User: The target is antibiotic biosynthesis monooxygenase from Rhodobacterales.

Target sequence: MFARITHYKMKEDSIAAATTLLEELKPQIMAMPGVVHFINAMDETGAGYVVSVVDSKETSDANNETVQAMWGQFAGFLEQPPTPEGFDVIADWHN

Starting nanobody, numbered sequentially: EVQLVESGGGLVQAGGSLRLSCVASGITPSNSAMAWYRQPPGNERDWVATILGGRIMYADSVKGRFTVSRDNAKNTLYLQMNSLEPEDTATYYCWDFLGVIWGQGTLVTVSS

Predicted structure:
Amino acid sequence: MFARITHYKMKEDSIAAATTLLEELKPQIMAMPGVVHFINAMDETGAGYVVSVVDSKETSDANNETVQAMWGQFAGFLEQPPTPEGFDVIADWHN
Amino acid sequence: EVQLVESGGGLVQAGGSLRLSCVASGITPSNSAMAWYRQPPGNERDWVATILGGRIMYADSVKGRFTVSRDNAKNTLYLQMNSLEPEDTATYYCWDFLGVIWGQGTLVTVSS
């Protein structure tokens, strides 16, 4: 499994609009090939992160254009464009 | 490797026009999300516009005055700026979402 982690900072006055756009994108996000987990966490100041876990690095690379296009739709809500990082998953534990 | 080079900045009087260019290398431009940002003197970078496939989104402050276009054959993103105001004074940057990279910027100064 491969994880993509993206830290972001939403403009405080854009949090509501950005959340609405995120909900509109849910069908597209959940339809991406190989998605195992999608976690988006944000505090009240608009600082947050996304963790996307997919079945392989090859799947992550194949999804990258779609993922970056989605980030492009948030550009006006962000203080700066996001810079994602990628990692091999070494443990994935659930209750 | 993606590289971005902006050009076309300069000094212009209020009400004037400029066209900025961003020449990209190492990308496939037809599907790439690209954006223009600007950094006014002493301020943070602000989003200006995004081109995504066939869609273009603009900041409210530039709608109707600025136009983005892309020439895929030249691998170049353009920003046509009309009806310039002193508040448009900034260093203008292009950004490529796939390459995760900034250009060096081009300075636009609008005098009153």

All structures and binding changes here are computed predictions, not laboratory measurements.

For the first round, describe the binding consequence of the nanobody's Ala33Phe/Leu98Ala replacements.

Advisor: A large predicted decline. In the starting design, Ala33 in CDR1 grazes target Gln68 and Ala69, while Leu98 in CDR3 rests against target Asn64 and Glu65. The variant cannot be placed reliably, perhaps through crowding at 33, lost packing at 98, or both.

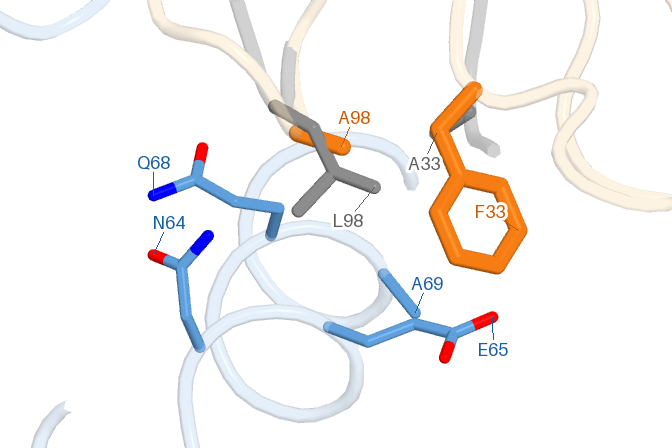
Ala33Phe/Leu98Ala near target Asn64, Glu65, Gln68 and Ala69, with old side chains gray, new ones orange and target residues blue. Each close-up shows one of several predicted models, with close polar atoms joined by dashes; the text follows the consensus of the predictions, so the two can differ.

User: Is the interaction likely to be reinforced by Leu52Thr/Leu98Pro?

Advisor: No, likely severely undermined. Leu52 in CDR2 originally meets target Ala69 and Gln73, but the variant has no dependable binding geometry. Proline may distort CDR3, though its effect cannot be separated from threonine's.

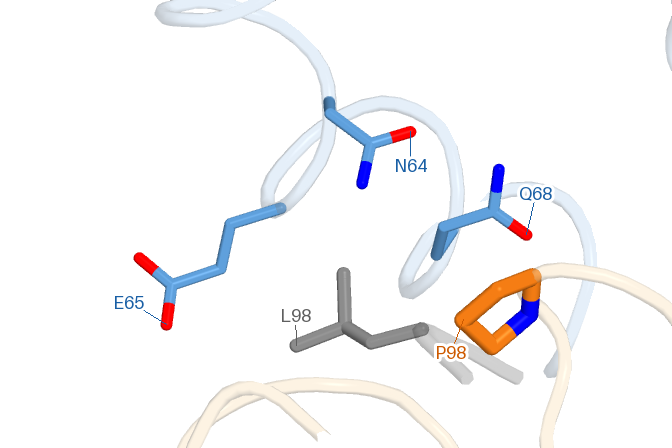
Leu98Pro beside target Asn64, Glu65 and Gln68.

User: Does Thr50Ile/Val100Ala retain, exceed or fall short of the starting design's binding?

Advisor: It is predicted to fall far short. Binder Thr50 originally sits against target Gly72, and binder Val100 against target Thr83. With one enlarged and the other trimmed, docking becomes uncertain, and either could be responsible.

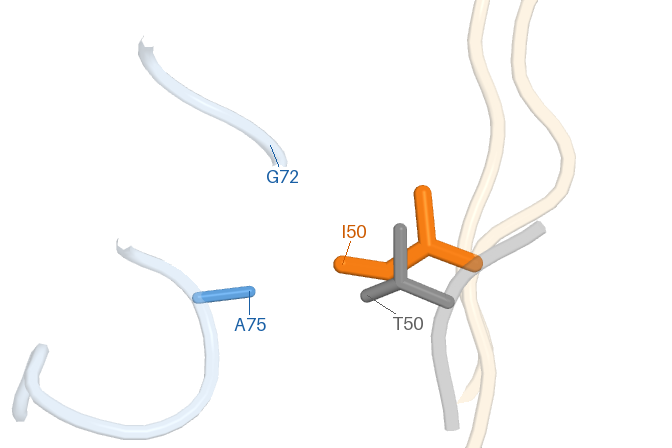
Thr50Ile beside target Gly72 and Ala75.

User: Sum up the binding consequence of Leu98Asn.

Advisor: A steep predicted decline. No convincing complex forms, suggesting that this design relies on leucine's packing against target Asn64 and Glu65, which the polar amide alone cannot replace.

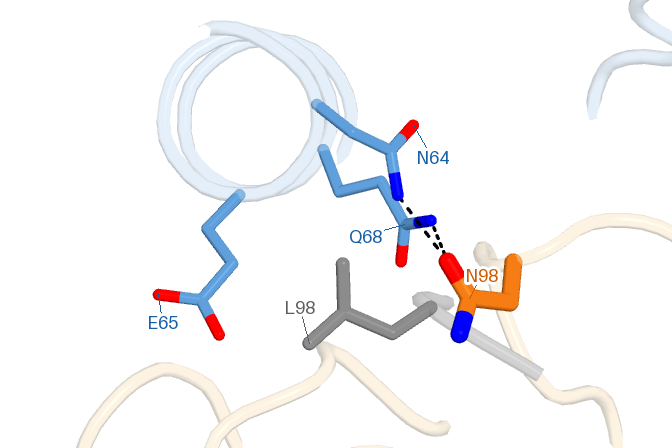
Leu98Asn beside target Asn64, Glu65 and Gln68.

User: Is Thr50Lys likely to strengthen the interaction?

Advisor: No, it likely weakens it greatly, leaving the nanobody's placement unresolved. Threonine in CDR2 lies against the target helix at Gly72, where a long, charged lysine may lack room.

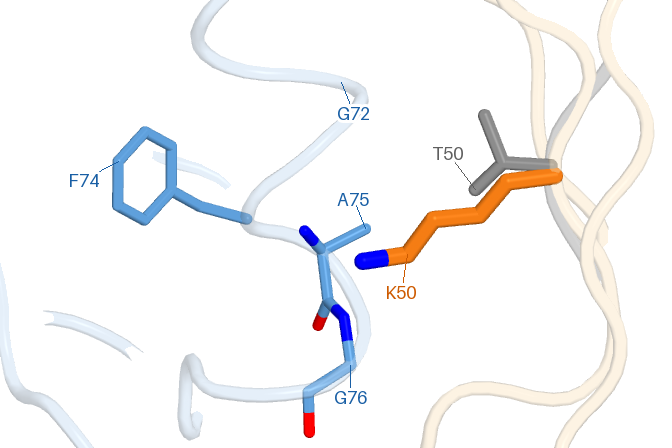
Thr50Lys laid onto the earlier design's pose, near target Gly72, Phe74, Ala75 and Gly76.

User: How does Leu52Ala/Phe97Tyr compare with the best design so far?

Advisor: It roughly retains the predicted binding and is not adopted. Alanine keeps target Ala69 but loses Gln73, which now hydrogen-bonds to binder Arg55. Tyrosine preserves phenylalanine's contacts with target Trp71, Gly72 and Pro81 and adds Gln68. Gains and losses may cancel.

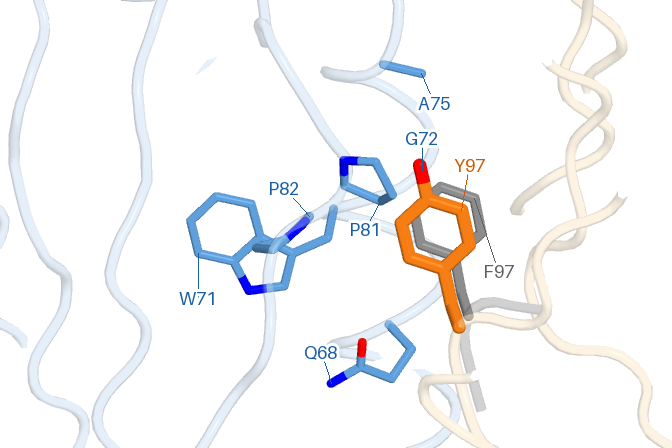
Phe97Tyr among target Gln68, Trp71, Gly72 and Pro81.

User: In brief, what does Leu52Asp do to binding?

Advisor: It brings a large predicted decline. Aspartate still meets target Ala69 but gives up Gln73. Since alanine also loses that contact in a tolerated variant, the likelier cost is holding a charge against a nonpolar patch.

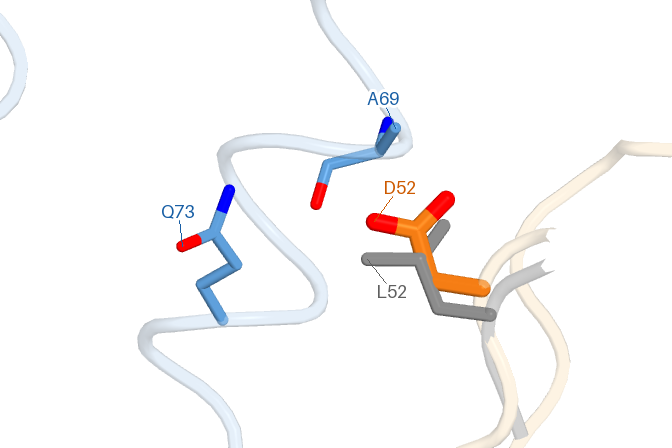
Leu52Asp beside target Ala69 and Gln73.

User: Would Leu98Asp reinforce the interaction?

Advisor: No, it likely undermines it badly, and no reliable arrangement emerges. Leucine's packing partner, target Glu65, would plausibly repel a negative charge.

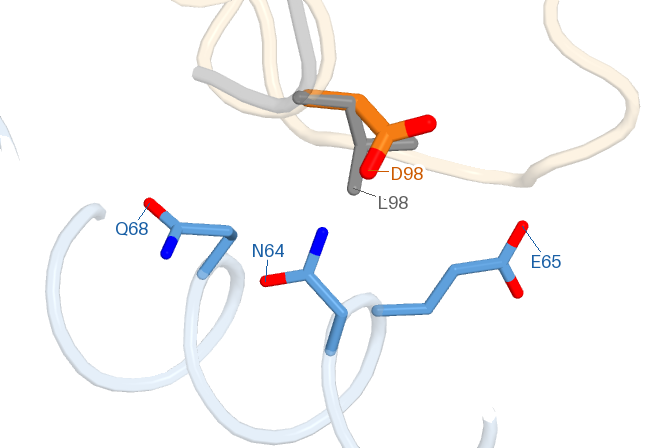
Leu98Asp laid onto the earlier design's pose, near target Asn64, Glu65 and Gln68.

User: Does Phe97Leu match, exceed or fall short of the best design so far?

Advisor: Its predicted binding falls far short, with no settled orientation. Phenylalanine in CDR3 spans target Trp71, Gly72 and Pro81, a surface leucine probably cannot cover as a broad, flat ring does.

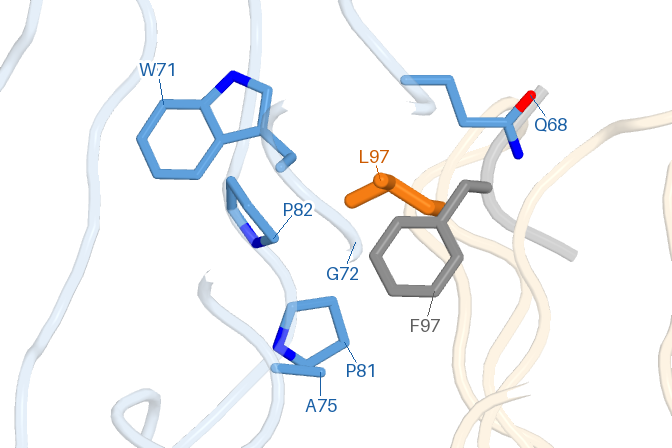
Phe97Leu among target Trp71, Gly72 and Pro81.

User: Describe the binding consequence of Leu52Val.

Advisor: A predicted improvement. Valine keeps target Ala69 and trades Gln73 for Gly72. Those residues, 69 and 72, lie about a helical turn apart, and their small size may let a compact hydrophobic group nestle closer. This becomes the best design so far.

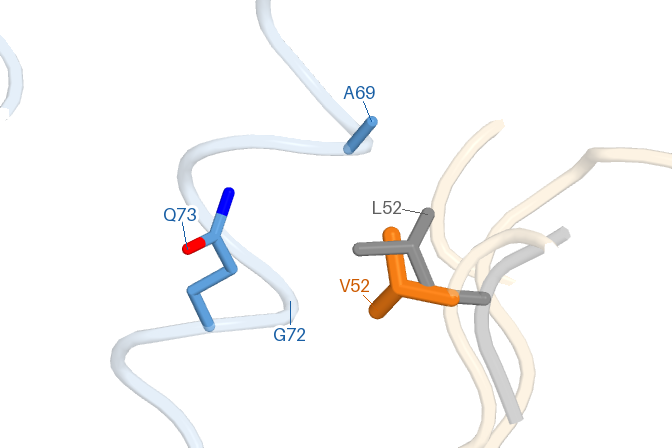
Leu52Val beside target Ala69, Gly72 and Gln73.

User: With Val52 carried forward, is Asn31Lys/Phe97Leu likely to reinforce the interaction?

Advisor: No, it likely undermines it severely, giving no trustworthy complex. Beforehand, binder Asn31 only brushes target Glu65, whereas binder Phe97 contacts target Gln68, Trp71, Gly72 and Pro81. Given the earlier Phe97Leu round, losing the ring could suffice.

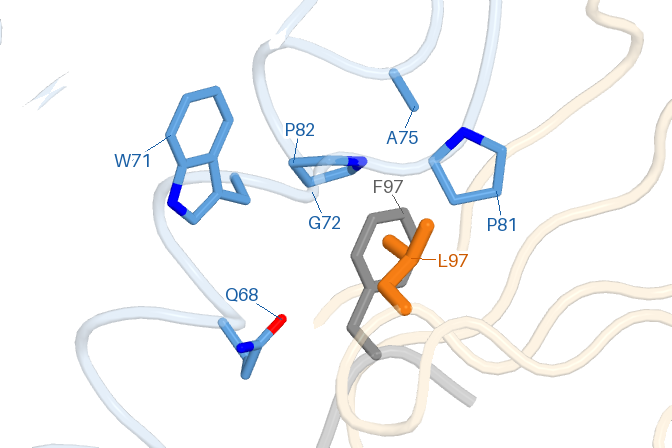
Phe97Leu among target Gln68, Trp71, Gly72 and Pro81.

User: Where does Ala33Asn stand against the best design so far?

Advisor: Far short in predicted binding. Alanine lies just within reach of target Gln68, Ala69 and Gly72. The variant's placement is uncertain, possibly because that gap cannot hold a larger, polar group.

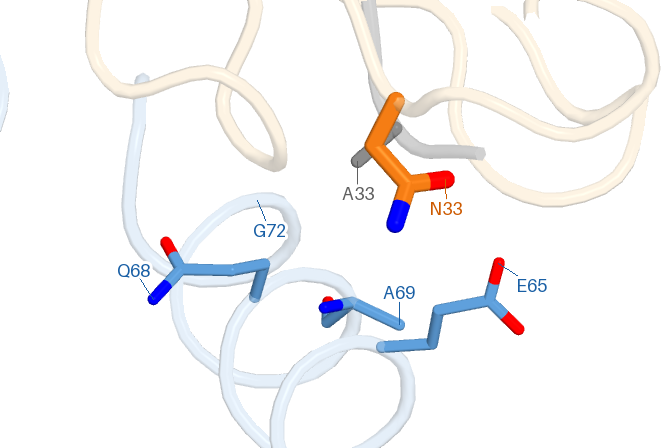
Ala33Asn near target Gln68, Ala69 and Gly72.

User: What is the binding consequence of Arg55Tyr?

Advisor: A sharp predicted decline. Arginine in CDR2 skims target Gln73, while tyrosine finds no consistent partner, and binder Leu98 loses its packing against target Glu65. The faint original contact does not readily explain so large a drop.

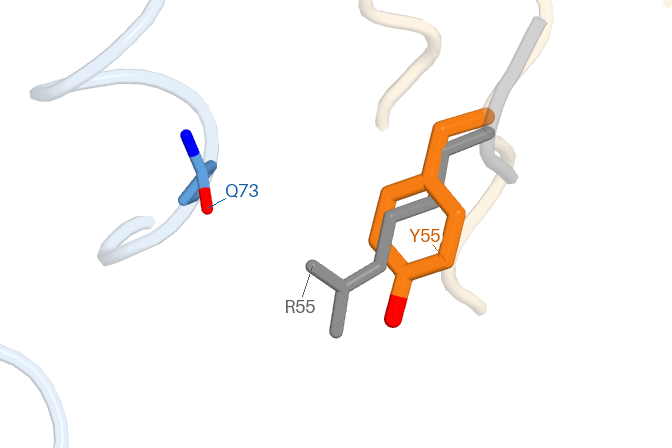
Arg55Tyr near target Gln73.

User: Is the interaction likely to be reinforced by Met57Gln/Val100Gln?

Advisor: Yes, likely reinforced, making this the best design so far. Gln100 in CDR3 keeps valine's packing against target Thr83, and its longer, polar side chain hydrogen-bonds to target Gln68 and Thr83. Gln57 in CDR2 exchanges methionine's packing against target Gln73 for light contact with Gly72 and Gln73, and binder Pro29 eases off target Glu65. The new bonds may outweigh these losses, but neither replacement is tested alone.

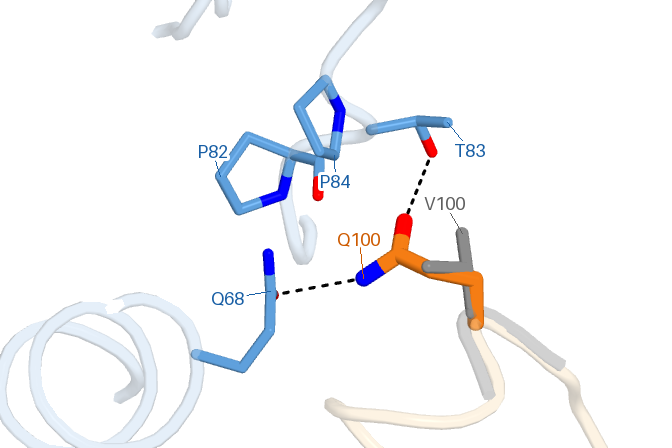
Val100Gln beside target Gln68 and Thr83.

User: Keeping both glutamines, does Pro29Ser retain, exceed or fall short of that binding?

Advisor: It is predicted to retain it, more or less, and is not kept. Proline in CDR1 grazes target Glu65, whereas serine hydrogen-bonds to it. That bond may merely replace one with water.

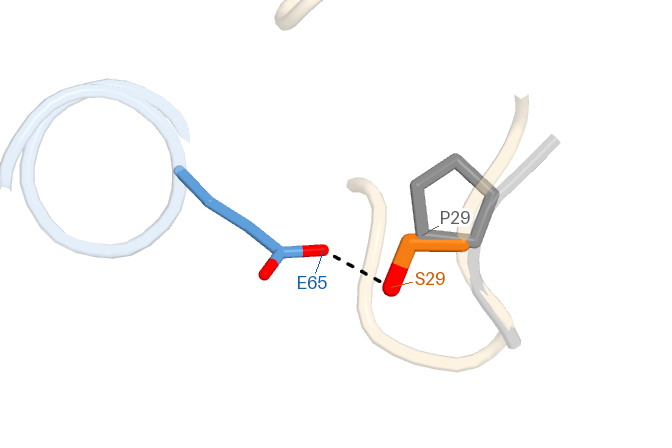
Pro29Ser beside target Glu65.

User: Sum up the binding consequence of Pro29Ser/Leu98Asn.

Advisor: Essentially none is predicted, so the best design so far stands. Both new side chains hydrogen-bond to target Glu65, and asparagine keeps leucine's packing there while losing target Asn64. Leu98Asn is very damaging in the starting design, so Ser29, the retained replacements or both may cushion it here.

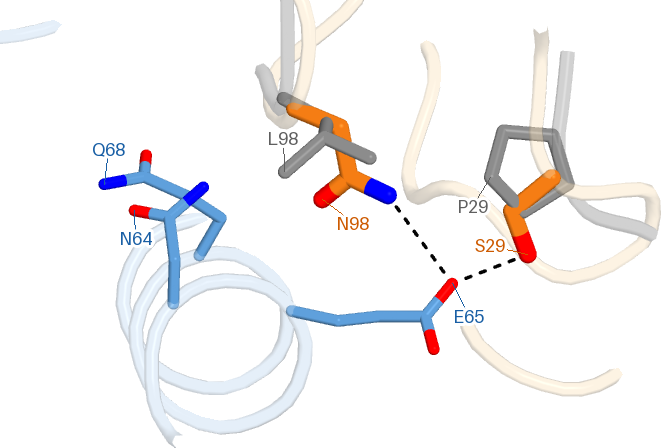
Pro29Ser/Leu98Asn near target Asn64, Glu65 and Gln68.

User: Is Asn31Arg/Ala33Gln likely to strengthen the interaction?

Advisor: No, it likely weakens it greatly. Binder position 31 has no stable partner before or after. Where alanine made only light contact, glutamine presses against target Glu65, Gln68 and Ala69 and hydrogen-bonds to the backbone of Glu65 and Ala69. Yet binder Phe97 loses target Gln68 and Trp71, suggesting that the added bulk displaces more valuable packing.

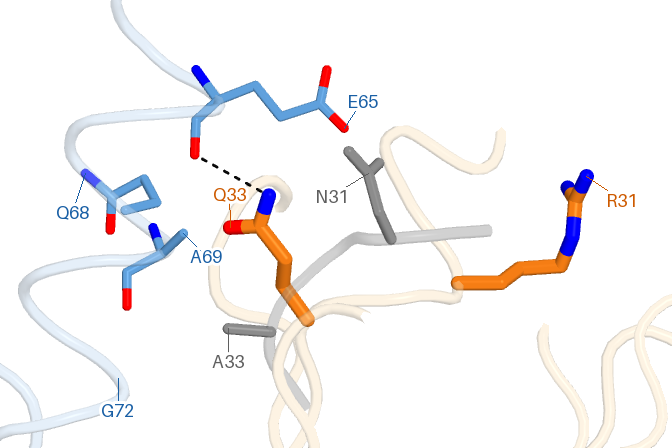
Asn31Arg/Ala33Gln near target Glu65, Gln68, Ala69 and Gly72.

User: Does Arg55Pro/Phe97Asp retain, exceed or fall short of the best design so far?

Advisor: Its predicted binding falls far short, with no credible docking. Aspartate puts a charge where the ring meets target Gln68, Trp71 and Gly72. Proline removes arginine's light touch on target Gln73 and may bend CDR2, so both could contribute.

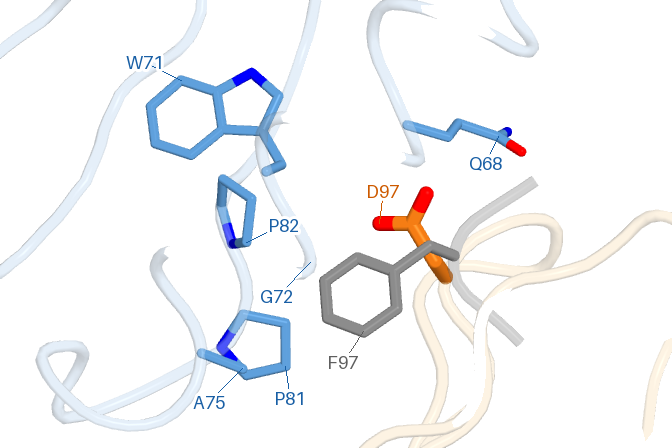
Phe97Asp among target Gln68, Trp71 and Gly72.

User: Which design is best overall?

Advisor: The one carrying Leu52Val/Met57Gln/Val100Gln. Its predicted binding is far better than the starting design's, and its interface is modelled with confidence.

Final sequence: EVQLVESGGGLVQAGGSLRLSCVASGITPSNSAMAWYRQPPGNERDWVATIVGGRIQYADSVKGRFTVSRDNAKNTLYLQMNSLEPEDTATYYCWDFLGQIWGQGTLVTVSS

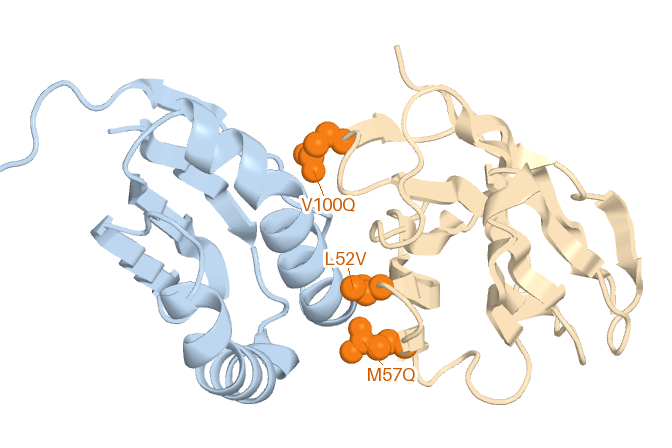
The final complex, with the target pale blue, the binder pale orange and the side chains of Leu52Val/Met57Gln/Val100Gln as orange spheres.

User: What does this target want from a binder?

Advisor: The predictions favor close packing along the target's helical stretch from Asn64 to Gly76 and the following loop. Binder framework residues Tyr37, Trp95 and Trp102 meet target Pro81, and binder Trp47 covers target Ala75 and Gly76, though none is varied.

In the binder's loops, they favor an aromatic ring at 97, compact hydrophobic valine at 52, and the small Ala33 and Thr50. Glutamine at 100, bridging target Gln68 and Thr83, is favored together with glutamine at 57. Binder Arg55 and Leu98 are worth keeping, although Asn98 is tolerated alongside Ser29 in the improved design.

They disfavor bulk at 33, lysine at 50, aspartate at 52 or 98, and losing the ring at 97. Extra hydrogen bonds do not by themselves ensure better predicted binding, especially when aromatic packing is lost.